Target, the Rho-GAP domain of gacZ from *Dictyostelium discoideum*: IPLEEAVKKSATLHPLIPDVIYKSIEYIREKGIQEEGIFRLSGSANAITLLKNEFDRGVNVDLYQQLDQHVVSGILKLYLRQIPETLFTQDFGEELEELRVGGNSSDAISKRIAGSIILLQRLPESNRCILHYLCNLLNAISFEPSTKMGTVNLAIVFAPTLGVSVEVMTCLISYYDEIFGIQTYNYNS
Starting binder, a 66-residue minibinder: SYEALFEVLAERGGPWERLSEPAREQIVRLARRRPDEARAVWERQARESPDPDVRDFARNALEALG

Structure prediction before any mutation:
Amino acid sequence: IPLEEAVKKSATLHPLIPDVIYKSIEYIREKGIQEEGIFRLSGSANAITLLKNEFDRGVNVDLYQQLDQHVVSGILKLYLRQIPETLFTQDFGEELEELRVGGNSSDAISKRIAGSIILLQRLPESNRCILHYLCNLLNAISFEPSTKMGTVNLAIVFAPTLGVSVEVMTCLISYYDEIFGIQTYNYNS
Amino acid sequence: SYEALFEVLAERGGPWERLSEPAREQIVRLARRRPDEARAVWERQARESPDPDVRDFARNALEALG
């Protein structure tokens, strides 16, 4: 279902984030932050589909009963791929392409950071909030050596999931502090 | 160096008033990491840019920086 509808129906823990996304990110932050291959490795496809369907039916799912972190990361990725419009929407194709080009030159990186800041403020509030919340987690994972998931590895996973280039996704993760700032996805802190 | 970042922010940000409050706060927070660089870039842009939106962004960002 569309993200705006999902927020209205299932955002009980954070007012801008569907519970499936919020619970998955919090679980991984607590239980998966040091897990080797998190987001790259796959959990059981049947378990992922079953739990995702329970979320879709409005069941109050307790993810802390799940012992396999790769099932939870799988649910998050599956949900993000299945929303009808990606978090970047369909309105910013030219802007995203402009951010992609230039390789890894200092000029290209500066343009990506600045352009990402500007593009994110033009997104719907829930989209921006979810990206902030997700990239906070991905940045934290990238600093945990035990995961073996650096920024490029995470970007390779999430670029197709979110419908953006690896270059832009790498920038969002690597320059999280510059792009999203310290003020935070967490309204209740 | 943050100078290129500050320059592109003004060039692409549009009028300061049209930015969301979180975006304005984030831009100021970045500038406070390198305030001399931000001031140098935005003072030049406020004075010299041919684009009135860039001048507007630069002037307001400088005021917000303090």

Rho-GAP domains switch off small Rho-family GTPases by speeding up their GTP hydrolysis. The structures and binding effects described here were all computed, not measured, and could be wrong.

The site on the target was a greasy patch edged with charge and polar groups. I113, A114, I117 and I118 supplied the greasy surface, K111 and Q121 lay along it, and the acids E98 and E178 offered negative charge. The starting binder met it with two helices and the loop between them. On the first helix, L5 packed against I113, V8 against K111 and A114, and L9 against A114, I117 and I118, while R12 formed a salt bridge with E98. In the loop, the backbone of S20 hydrogen-bonded to Q121. On the second helix, A23 packed on Q121, Q26 hydrogen-bonded to the backbone of E178 and leaned on I179, L30 packed on E178, and R33 formed a salt bridge with E178. Each step below altered two binder residues of the working design, the best one so far.

The first step was L19H/L30F. Binder L19, in the loop, only grazed the target's I118 and Q121, while L30, on the second helix, packed against E178. The pair was strongly disfavored by the calculation, and the working design stayed as it was. The model gave no trustworthy placement for either new side chain, so contacts cannot explain the drop. One possibility is that the bulkier, rigid ring of phenylalanine fitted poorly where leucine had been.

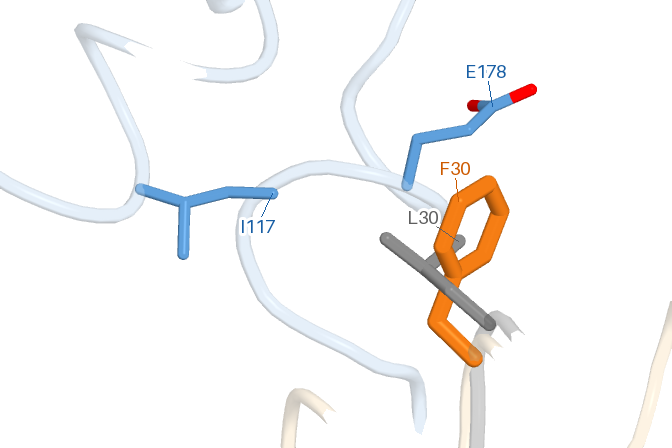
Close-up of L30F near target residues I117 and E178, with the old side chain in gray, the new one in orange and the target's residues in blue. Only one of the repeated predictions is pictured each time, with dashes for its possible hydrogen bonds; the discussion ignores those that don't recur across predictions.

Next came A23L/L30R. Binder A23 sat at the start of the second helix against the target's Q121, and L30 again covered E178. Arginine at position 30 would put a positive charge beside that acid. Predicted binding was greatly reduced, and neither edit was kept. The computed pose was too uncertain to show what the new residues touched. Opposite charges alone evidently did not secure a good prediction, though the larger leucine at position 23 may equally have been at fault.

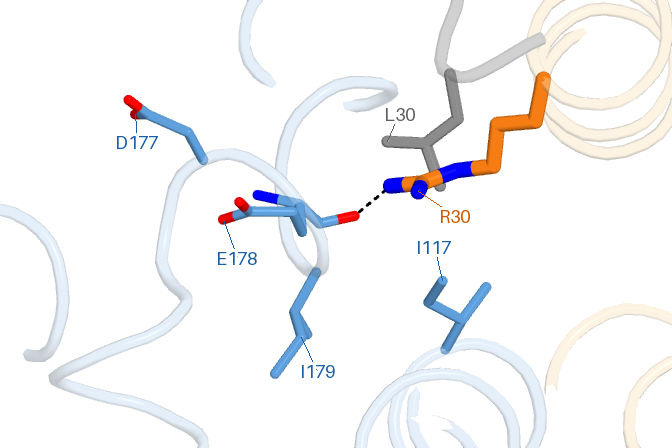
Close-up of L30R, with target residues I117, D177, E178 and I179 drawn.

The third step was G13L/R33H. Binder G13, on the first helix, lightly touched the target's I118, and R33, on the second, held a salt bridge with E178. The double edit was predicted to weaken binding severely, so the working design was unchanged. No reliable contacts emerged for either residue. Histidine is mostly uncharged at neutral pH, so a weaker attraction to E178 is a plausible part of the loss; the effect of leucine at position 13 cannot be separated from it.

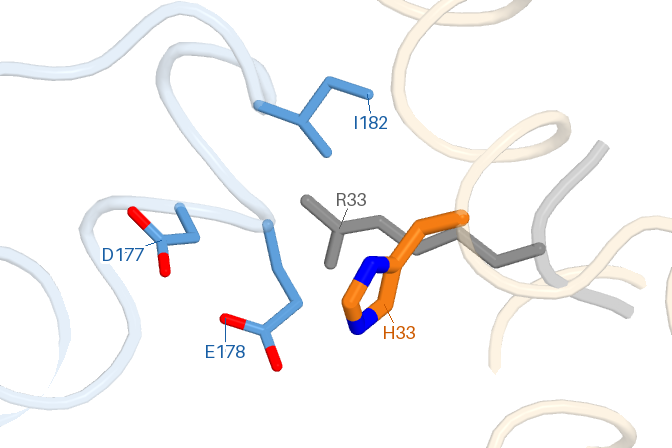
Close-up of R33H beside target residues D177, E178 and I182.

L5I/R12Q changed two residues of the first helix. Binder L5 packed on the target's I113, and R12 made the salt bridge with E98. The edited design underperformed in silico, by a clear but not extreme margin, and was set aside. I5 kept its contact with I113 and also reached S110, whereas Q12 only brushed G115 and I118. Glutamine is neutral and cannot replace arginine's charge pairing with E98, which probably contributed to the loss.

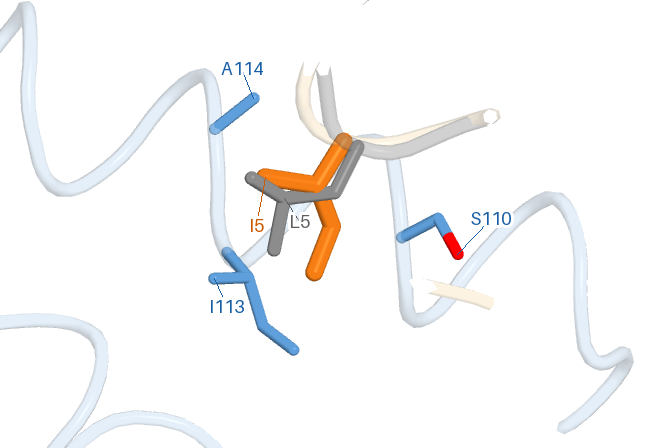
Close-up of L5I, showing target residues S110, I113 and A114.

L19D/Q26V returned to the loop and the second helix. Binder L19 grazed the target's I118 and Q121; Q26 hydrogen-bonded to the backbone of E178 and packed on I179. The calculation heavily disfavored the pair, and neither edit was adopted. D19 found no lasting partner, and V26 packed on Q121 and I182. The whole binder shifted: L5 now also met A114, R29 hydrogen-bonded to the backbone of I182 and R33 packed on I182, but L9 left I117 and L30 left E178. Valine's side chain cannot hydrogen-bond, so losing the polar link to E178 may have helped unsettle the pose.

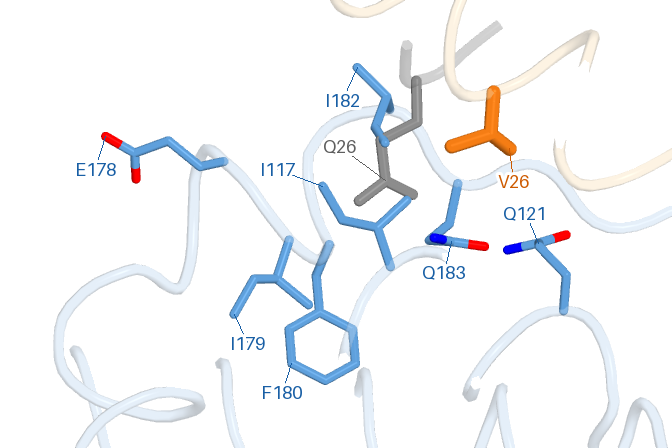
Close-up of Q26V, with target residues I117, Q121, E178, I179, F180, I182 and Q183 drawn.

L19Q/L30F tried phenylalanine at position 30 again, this time with glutamine at 19. The residues replaced were the same: binder L19, lightly touching the target's I118 and Q121, and L30, packed on E178. Predicted binding fell by a wide margin, and the working design stood. Again no dependable pose was available to explain the result. Phenylalanine had now done badly beside two different polar residues at position 19, which fits a poor match of size or shape at position 30 but does not prove it.

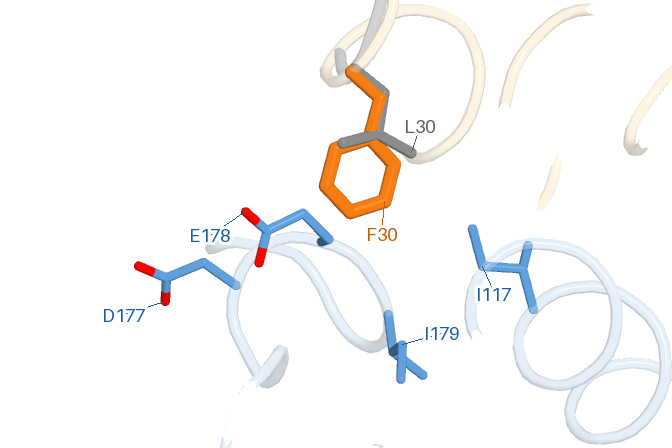
Close-up of L30F, the variant laid onto the earlier design's pose, with target residues I117, D177, E178 and I179 drawn.

A23V/Q26N altered two neighboring contacts on the second helix. Binder A23 packed on the target's Q121, and Q26 hydrogen-bonded to the backbone of E178 while resting on I179. This design outperformed its predecessor in silico, so both edits were carried forward. V23 still packed on Q121, and N26 kept the hydrogen bond to the backbone of E178. The clearest gain was at binder R29, unedited, which now formed a salt bridge with D177 and a hydrogen bond to its backbone. That added charge pairing is a likely source of the improvement, but the two edits cannot be credited separately.

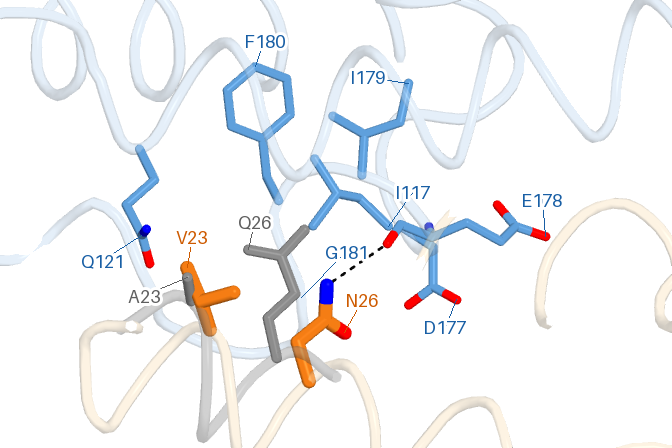
Close-up of Q26N and A23V, with target residues I117, Q121, D177, E178, I179, F180 and G181 drawn.

With V23 and N26 in place, S1T/N26F followed. The backbone of binder S1 hydrogen-bonded to the target's S106 and S110, and the side chain of N26 to the backbone of E178. The change was predicted to impair binding greatly, and the working design kept S1 and N26. T1 now only skimmed K111, and F26 packed on A114 and I117. The pose moved as well: L5 traded I113 for K111, V8 lost K111 and A114, and R12 packed on and paired with E95. Phenylalanine offers greasy bulk but no hydrogen-bonding side chain, so its new packing probably came at the expense of better-placed contacts.

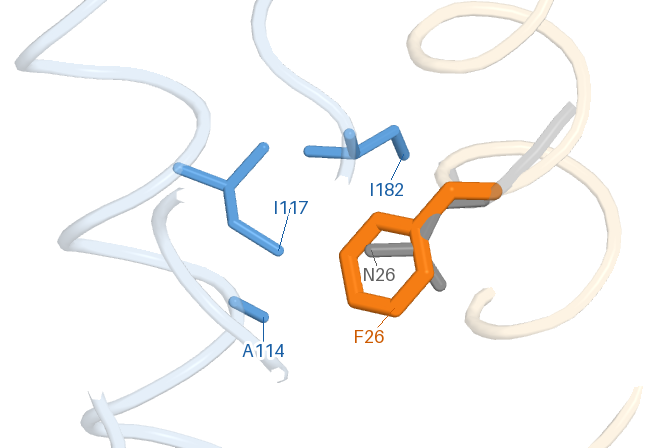
Close-up of N26F, the old binder laid onto the new pose, with target residues A114, I117 and I182 drawn.

P22Q/L30N came next. Binder P22, at the start of the second helix, had no steady contact with the target, and L30 packed on E178. Predicted binding was reduced, plainly though not drastically, and the edits were dropped. Q22 still found no steady partner. N30 kept its packing on E178 and added a hydrogen bond to that residue's backbone, and binder Y2 also hydrogen-bonded to E178. However, R29 and R33 both lost salt bridges with D177. Losing two charge pairs may have outweighed the new polar contacts.

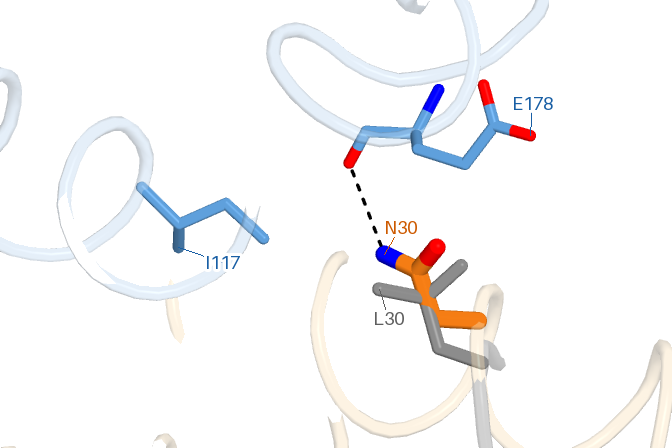
Close-up of L30N beside target residues I117 and E178.

L5Y/V23L touched both helices. Binder L5 packed on the target's I113, and V23 on Q121. The calculation disfavored the combination by a large margin, leaving the working design intact. With no confident arrangement of the new side chains, the contacts give no explanation. Tyrosine is bulkier than leucine and carries a polar hydroxyl, so it may have suited the greasy surface around I113 less well, but leucine at position 23 could share the blame.

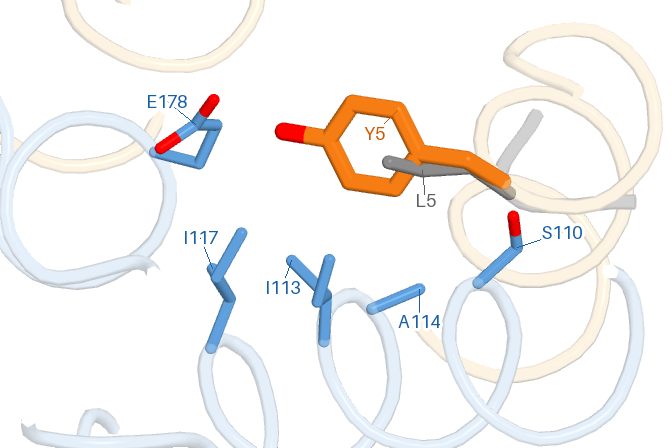
Close-up of L5Y, with target residues S110, I113, A114, I117 and E178 drawn.

L9A/R12Q altered the first helix at its center. Binder L9 covered the target's A114, I117 and I118, and R12 paired with E98. Predicted binding dropped sharply, and both original residues stayed. The model could not place the changed residues with confidence. Still, alanine has far less greasy surface than leucine and glutamine lacks arginine's charge, so weakened packing and a lost salt bridge together offer a reasonable, if unconfirmed, account.

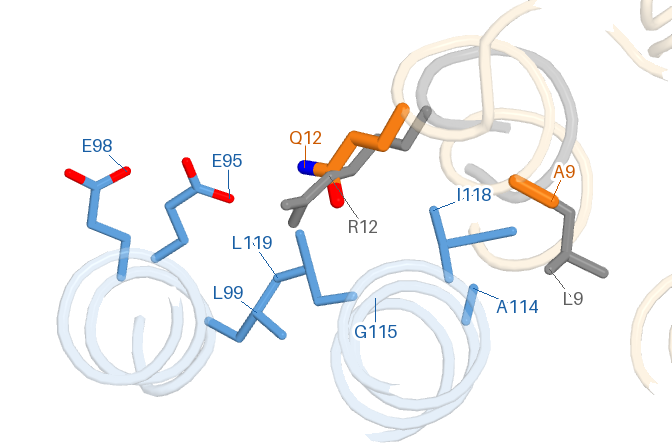
Close-up of R12Q and L9A, with target residues E95, E98, L99, A114, G115, I118 and L119 drawn.

A4V/P22H worked at the start of each helix. Binder A4 lightly touched the target's D107 and S110, while P22 had no steady contact. The pair was predicted to strengthen binding, and both edits joined V23 and N26 in the working design. V4 now packed on D107, S110 and K111, and H22 hydrogen-bonded to the backbone of F180. A larger nonpolar side chain at one site and a new polar side chain at the other both plausibly helped, though their shares are unknown.

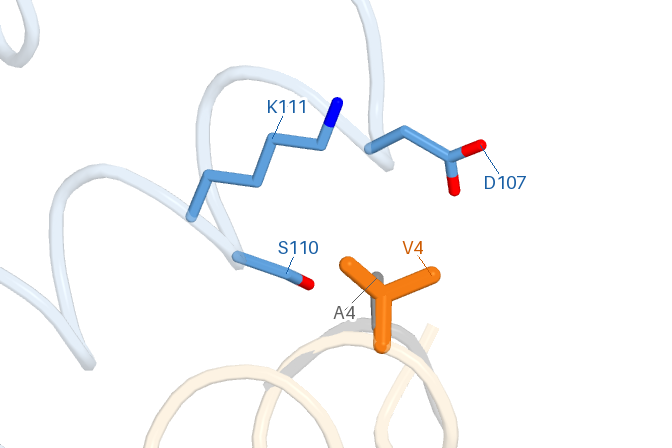
Close-up of A4V, showing target residues D107, S110 and K111.

R12D/H22Y followed. Binder R12 formed the salt bridge with the target's E98 and packed on I118, and H22 hydrogen-bonded to the backbone of F180. The design underperformed badly in silico, so R12 and H22 remained. Y22 in fact kept the bond to F180 and packed on Q183 and Y185, and R29 gained packing on G181. D12, by contrast, merely grazed I118. Aspartate puts a negative charge where a positive one had paired with E98, so lost attraction, perhaps with repulsion added, is the likeliest reason.

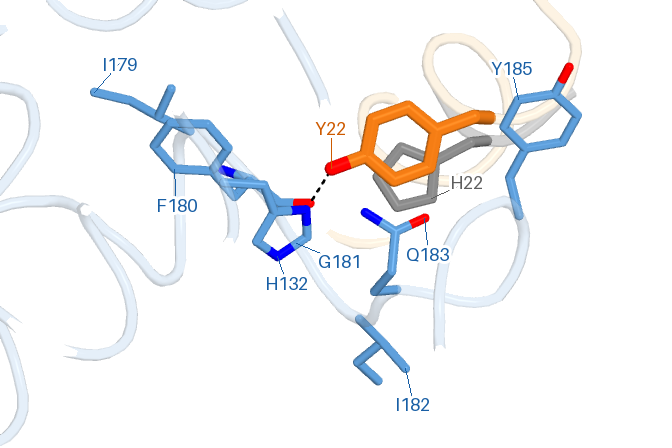
Close-up of H22Y, with target residues H132, I179, F180, G181, I182, Q183 and Y185 drawn.

S20E/N26S changed two polar positions. Binder S20 hydrogen-bonded to the target's Q121 through both backbone and side chain, and N26 hydrogen-bonded to the backbones of E178 and I179. Predicted binding was cut substantially, and neither edit was retained. E20 formed a new salt bridge with R128, but S26 only packed on I182. R29 lost its salt bridge and hydrogen bond to D177, and R33 lost its salt bridge there. Serine's shorter side chain may be unable to keep asparagine's bonds, and the one new charge pair did not make up for all that was lost.

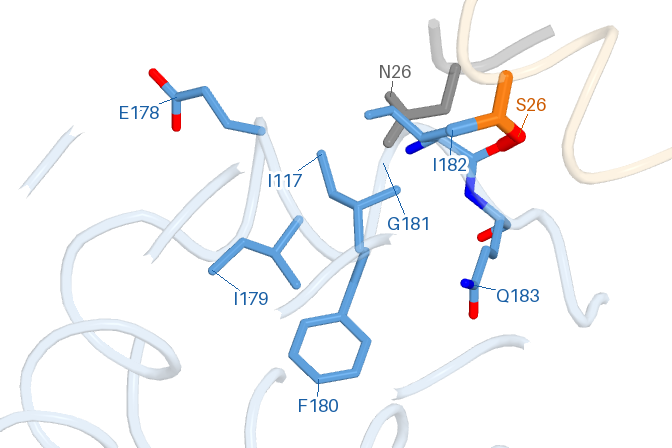
Close-up of N26S, with target residues I117, E178, I179, F180, G181, I182 and Q183 drawn.

R12H/V23L again paired the two helices. Binder R12 held the salt bridge with the target's E98 and packed on I118, and V23 packed on Q121. The calculation came out strongly against the change, and the working design was kept. H12 only brushed I118, while L23 still packed on Q121. The backbone bond from S20 to Q121 disappeared, as did N26's bond to the backbone of I179. Histidine, mostly neutral, is a poor substitute for arginine opposite E98, which probably accounts for part of the loss.

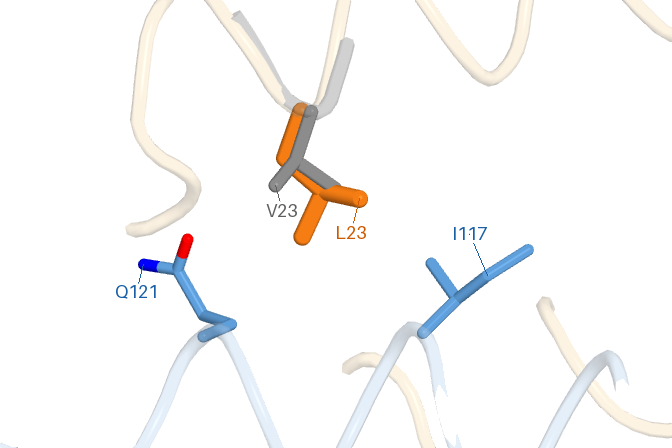
Close-up of V23L beside target residues I117 and Q121.

The best design overall was therefore the working design carrying A4V, P22H, A23V and Q26N. It was strongly favored over the starting binder by the calculation, with a confidently modelled interface.

Final binder: SYEVLFEVLAERGGPWERLSEHVRENIVRLARRRPDEARAVWERQARESPDPDVRDFARNALEALG

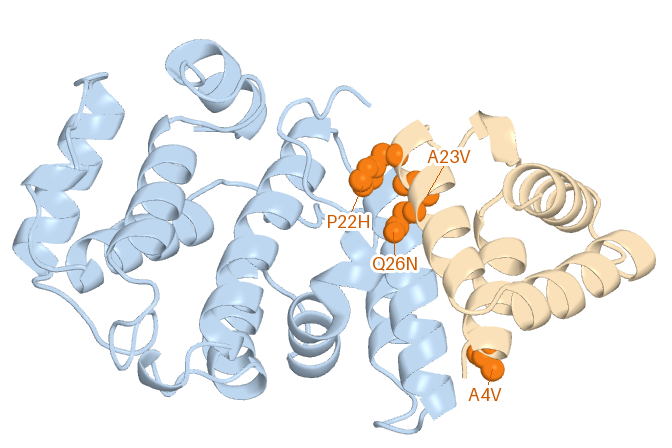
The whole final complex, with the target in pale blue, the binder in pale orange and the side chains that differ from the start shown as orange spheres.

The predictions favor a binder whose first helix presents a greasy face to the target's I113, A114, I117 and I118. Leucine at positions 5 and 9 and valine at 8 fill that role, and valine at 4 extends the packing over D107, S110 and K111. Isoleucine or tyrosine at 5, and alanine at 9, appeared only in designs that did worse.

Positive charge matters at the edges. Arginine at 12 faces E98, and every design with glutamine, aspartate or histidine there lost ground. Arginines at 29 and 33 serve D177 and E178, and designs that lost their pairing with D177 also fared worse.

On the second helix, position 26 seems to need a side chain that hydrogen-bonds to the target's backbone near E178. Asparagine did best there, while valine, phenylalanine and serine all came with losses. Position 30 favored leucine over phenylalanine, arginine or asparagine. At 23, valine looks preferable to leucine against Q121, and histidine at 22 can reach the backbone of F180. In the loop, serine at 20 holds Q121, and polar replacements for leucine at 19 did not help.

What to avoid, then, is losing charge opposite the acids, trading backbone hydrogen bonds for greasy bulk, or judging an edit by one attractive new contact. Because edits always came in pairs, these single-position lessons remain tentative.